# Nanobody mutations against L-threonylcarbamoyladenylate synthase

The target was L-threonylcarbamoyladenylate synthase from Flavobacteriales, possibly a single domain of it. The site combined short helices with neighboring loops, mostly toward the C-terminal end.

Target sequence: MENILKILESGKLLLSPTDTIWGILCDATNKYAVDKVYKLKKRSESKAMVCMVSNLDMLKEYIPELPKNIMKYVFSDRPTSVIYSNPIGIAHNALGDEKTVAIRIVNHDFCTPLISAFGKPLISTSANLSGQKQPTSYTDISDEIITGVDHIIKREINKVNNRSSRIIKLEKTGKIIIIRA

Starting nanobody: QVQLVESGGGLVQAGDSLRLSCAASGRIDDNYAMAWFRQAPGKEREFVAAIILVGDRTYYADSVRGRFTISKDNAKNTVNLRMNSLKSEDTAIYYCAAVPVGYKDRLRRPEKYDYWGQGTQVTVSS

All structures and binding outcomes here were predictions from modeled complexes, not measurements. Numbering runs sequentially along each chain, without an antibody scheme.

Initially, the nanobody's CDR1 met target H151, I152 and K154, CDR2 covered Y138, I141, D143 and I146 and also reached I152 and K154, and CDR3 touched E144 and T147. Each candidate was compared with the parent sequence, meaning the best design up to that point.

## I52V/V101I

I52V/V101I was predicted to be damaging. Binder I52 (CDR2) and V101 (CDR3) had only grazed the hydrophobic patch around target I146 and I152. The candidate had no reliable pose to show which small size change mattered.

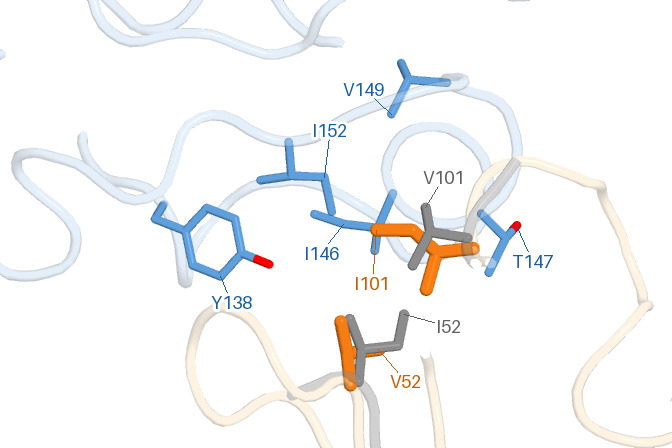
I52V/V101I overlaid on the parent pose near target I146 and I152, with old side chains gray, new ones orange and target residues blue. The close-ups each come from a single predicted structure, whose polar contacts are dashed; the discussion ignores those that don't recur across predictions.

## G55L/L107S

The prediction for G55L/L107S was severely damaging, with no convincing complex. Binder G55 had skimmed target Y138 and I157, while L107 packed against T147. Leucine may have crowded CDR2, or serine may have given up useful nonpolar contact.

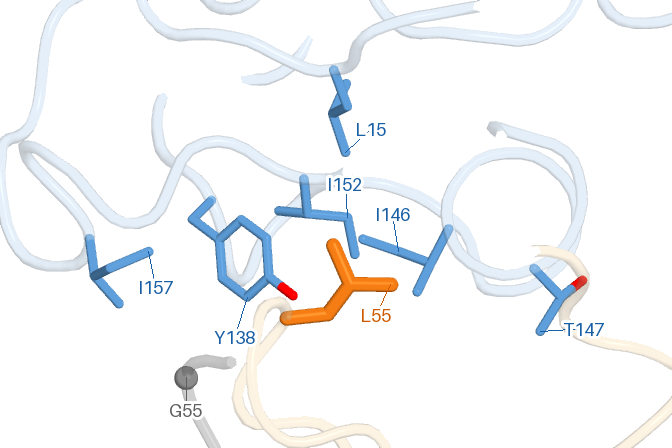
G55L overlaid on the parent pose near target Y138 and I157.

## D30T/G102Q

D30T/G102Q also came out as damaging in the prediction. Threonine could not reproduce binder D30's salt bridge with target K154, and glutamine added bulk where G102 had brushed target T147, V149 and D150. Either could explain the uncertain docking.

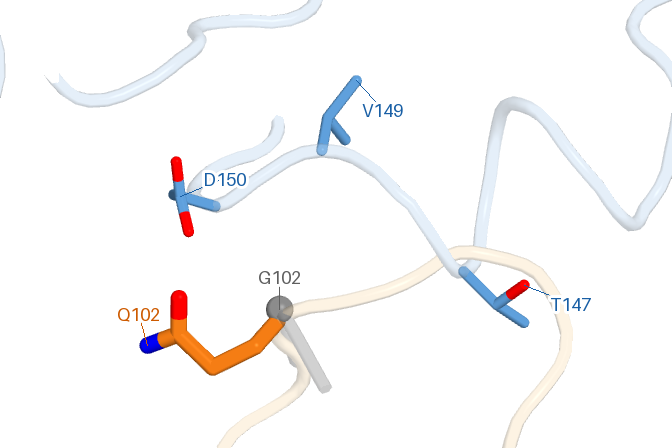
G102Q overlaid on the parent pose near target T147, V149 and D150.

## Y59F/K104H

Y59F/K104H was predicted to be advantageous and became the parent sequence. Binder F59 gave up tyrosine's hydrogen bond to target D143, but still packed there and added T147. H104 lost lysine's salt bridge with target E144, instead packing against E144, T147 and G148 and forming a backbone-to-backbone hydrogen bond with T147. A closer fit around T147 apparently outweighed the lost polar contacts.

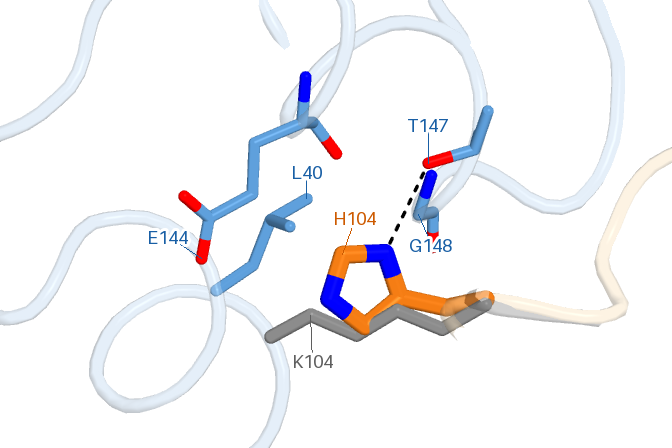
K104H beside target E144, T147 and G148.

## F59Y/D105P

Modeling rated F59Y/D105P as strongly damaging, and no dependable pose emerged. Binder F59 had rested on target D143 and T147, whereas D105 had no consistent partner. Tyrosine had already docked in the starting design, so suspicion fell more on proline, which restricts the backbone and lacks an amide hydrogen.

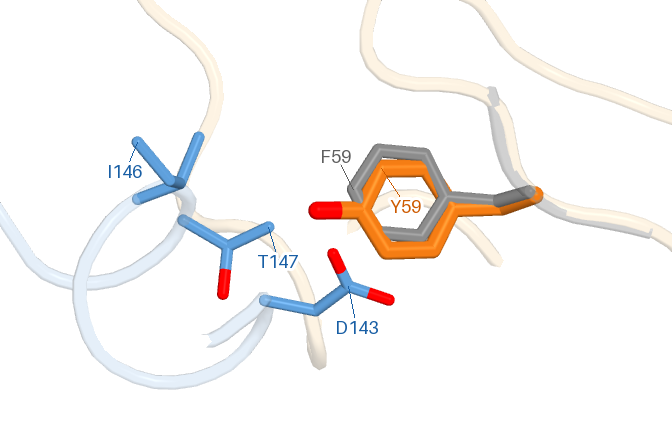
F59Y overlaid on the parent pose near target D143 and T147.

## V101E/H104L

A heavily damaging effect was predicted for V101E/H104L. Glutamate put a charge where binder V101 had packed on target I152, and leucine replaced the H104 ring lying against T147 and G148. Burying charge is costly, but without a trustworthy pose the cause stayed open.

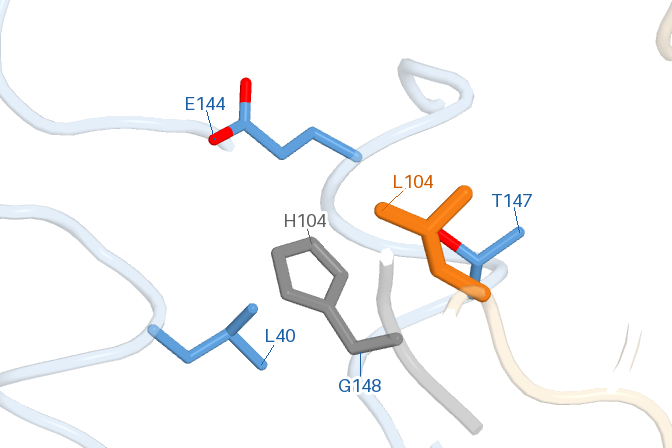
H104L beside target E144, T147 and G148.

## D30Y/N31F

D30Y/N31F was predicted to be very damaging and could not be placed confidently. Binder D30 had paired with target K154, and N31 had hydrogen-bonded to H151 and the I152 backbone. The aromatic replacements offered neither that charge nor that amide, likely undoing CDR1's polar anchoring.

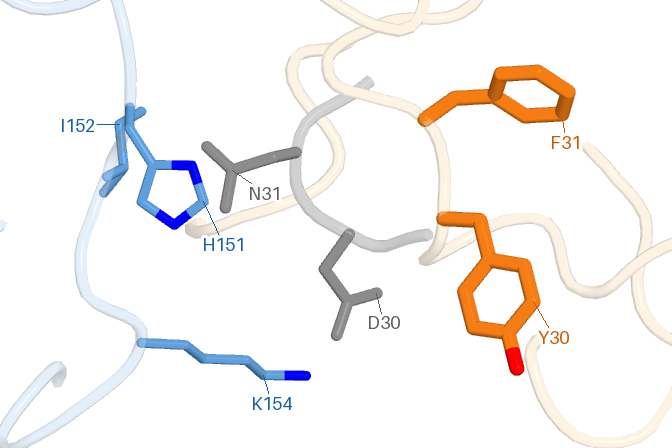
D30Y/N31F overlaid on the parent pose near target H151, I152 and K154.

## V101I/D105V

V101I/D105V was predicted to be highly advantageous and was carried forward. Binder I101 packed on target I152, as valine had. V105, unlike the unengaged aspartate, packed on target T147 and bonded with it backbone to backbone. Binder Y103 also gained packing against target L13 and K36, plus a backbone hydrogen bond to D150, suggesting that CDR3 had settled as a whole.

V101I had earlier been unfavorable alongside I52V. That hinted at a larger role for D105V, although neither mutation was tested alone.

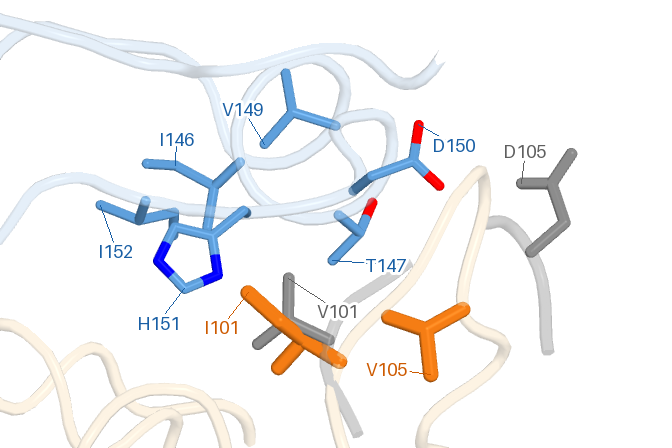
V101I/D105V beside target T147, D150 and I152.

## N31L/V105R

For N31L/V105R, the predicted effect was sharply damaging, leaving the binding mode unresolved. Leucine lacked the amide through which binder N31 engaged target H151 and I152. Arginine was long and charged where compact V105 had fitted against target T147, so both mutations were plausible causes.

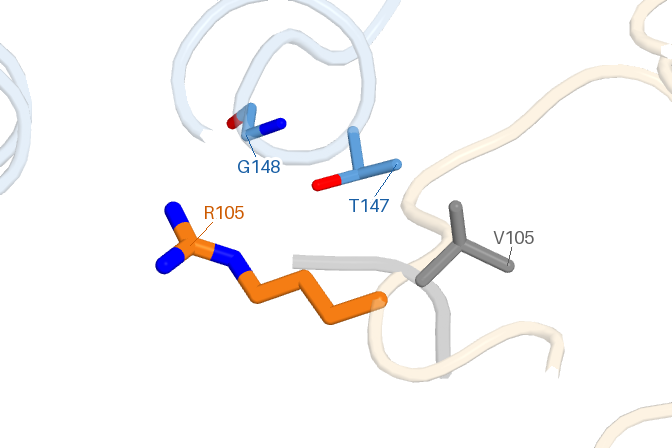
V105R overlaid on the parent pose near target T147 and G148.

## V99I/D114A

V99I/D114A, predicted to be advantageous, became the next parent sequence. Neither CDR3 position touched the target consistently before or after, so contacts did not explain the gain. An effect on the loop's own conformation was possible.

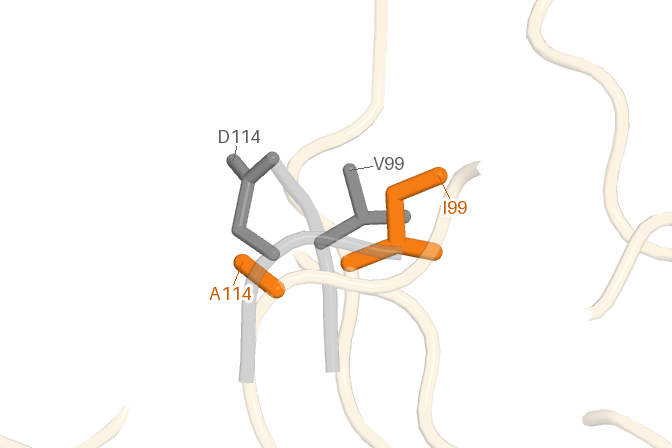
V99I/D114A, with no target residue close enough to be drawn.

## F59Q/G102L

F59Q/G102L was predicted to be markedly damaging. Binder Q59 hydrogen-bonded to target D143 but lost phenylalanine's packing on D143 and T147. L102, despite its size, still only brushed target T147, V149 and D150.

Elsewhere, binder I52 gained contact with target I146, and V54 and R57 gained contacts with Y138. However, binder N31 lost its hydrogen bond to target H151, V54 its packing on K154, and I101 its packing on I152. The nanobody seemed to have shifted into a poorer fit.

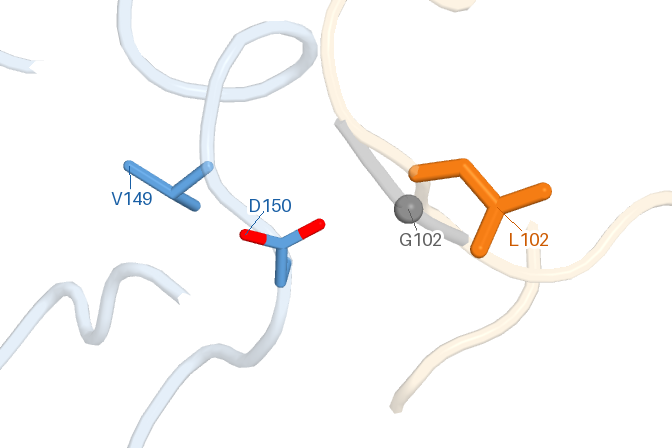
G102L beside target V149 and D150.

## R57W/Y103E

The models marked R57W/Y103E as severely damaging and gave no credible arrangement. Binder R57 had formed a salt bridge with target D143, hydrogen-bonded to the I141 backbone and packed on I146, a combination tryptophan could not supply. Glutamate removed Y103's ring from target L13 and K36 and may have been repelled by D150.

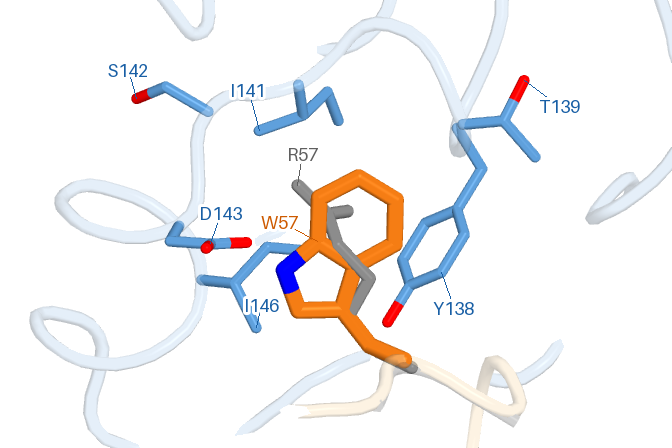
R57W overlaid on the parent pose near target I141, D143 and I146.

## G55E/V105A

G55E/V105A was likewise predicted to be strongly damaging, with uncertain placement. Glutamate added size and charge at binder G55, beside target Y138 and I157. Alanine could in principle keep V105's backbone bond to target T147, but offered less surface for packing.

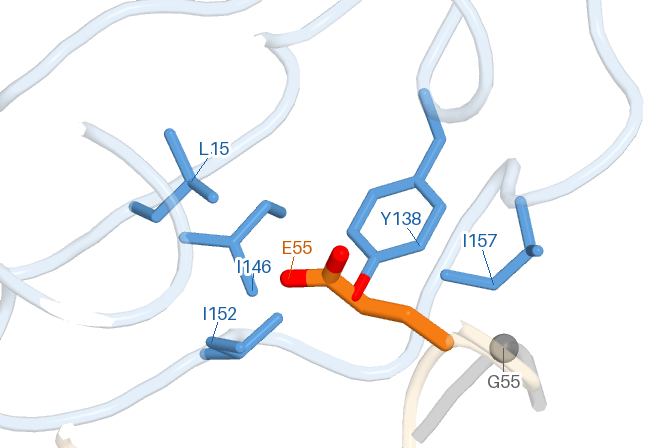
G55E overlaid on the parent pose near target Y138 and I157.

## R57M/F59Q

With R57M/F59Q, the prediction was very damaging and no pose was reliable. Methionine kept some of binder R57's reach but not its charge or side-chain hydrogen-bond donors, while glutamine again removed the F59 ring. Together they probably weakened CDR2's hold around target D143.

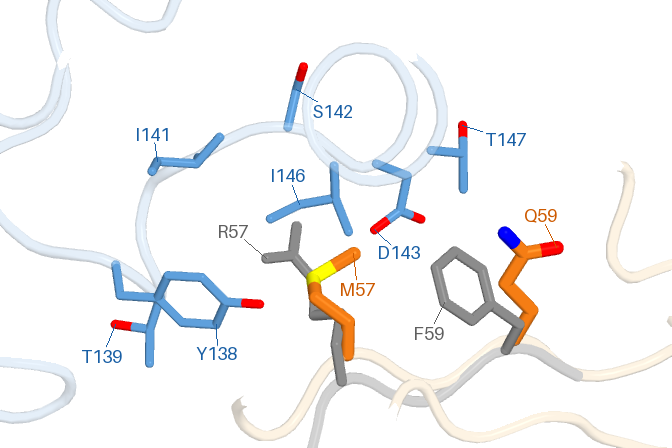
R57M/F59Q overlaid on the parent pose near target I141, D143 and T147.

## I52L/G55D

I52L/G55D was predicted to be heavily damaging, without a well-defined complex. Leucine changed the branching of binder I52, which had lightly touched target I146, T147 and I152. Aspartate fared as poorly at binder position 55 as leucine and glutamate had. This suggested a need for glycine's smallness or flexibility, though each replacement came with another mutation.

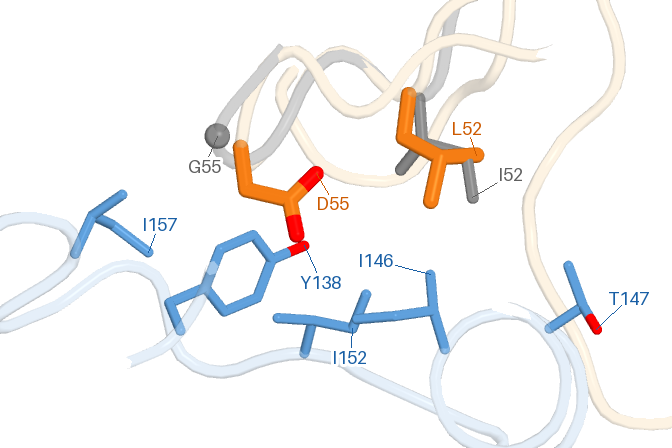
I52L/G55D overlaid on the parent pose near target Y138, I146 and I152.

## V54L/G102I

A large damaging effect was predicted for V54L/G102I, whose docking was also uncertain. Binder V54 had packed against target I152 and K154 and made a backbone hydrogen bond to Y138, a fit that longer leucine may have disturbed. Isoleucine at binder position 102, like glutamine and leucine before it, may have crowded the loop beside target V149 and D150.

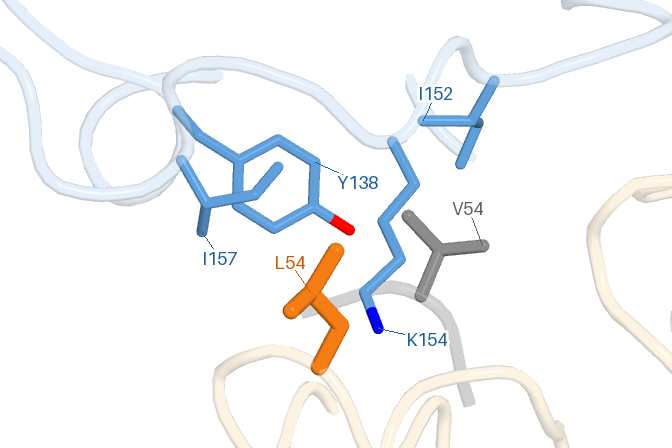
V54L beside target Y138, I152 and K154.

## The best design and what the target wants

The best design carried Y59F/V99I/V101I/K104H/D105V/D114A. It had a confidently modeled interface and was predicted to bind far better than the start.

Final sequence: QVQLVESGGGLVQAGDSLRLSCAASGRIDDNYAMAWFRQAPGKEREFVAAIILVGDRTFYADSVRGRFTISKDNAKNTVNLRMNSLKSEDTAIYYCAAIPIGYHVRLRRPEKYAYWGQGTQVTVSS

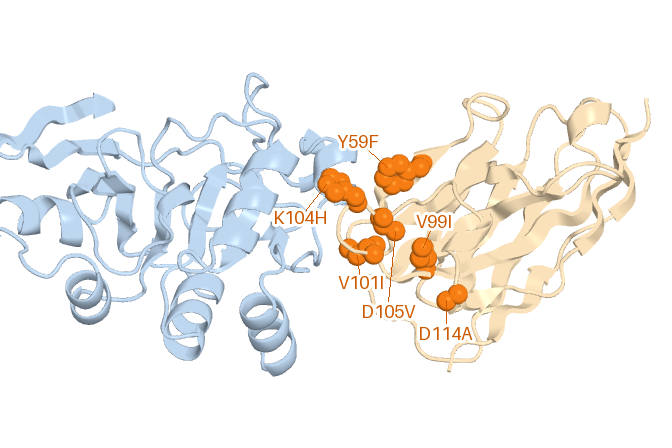
The final complex, with the target pale blue, the nanobody pale orange and side chains that differ from the start as orange spheres.

The predictions favored polar anchors in CDR1 and CDR2: an acid at binder position 30 for target K154, an amide at 31 for H151 and the I152 backbone, and arginine at 57 for D143 and the I141 backbone.

They also favored close packing around target T147 and I152. Binder F59 and V105 covered T147, H104 lay against G148, and both H104 and V105 bonded to the T147 backbone. Branched hydrophobic side chains at binder positions 54 and 101 met target I152, while the aromatic Y103 reached L13 and K36. Binder I99 and A114 were favored as a pair without steady target contact.

The changes to avoid were stripping the polar anchors, replacing binder G55 or G102, reshaping I52 or V54, and putting charge at 101, 103 or 105. Because every candidate paired its mutations, these preferences remained inferences at any single position.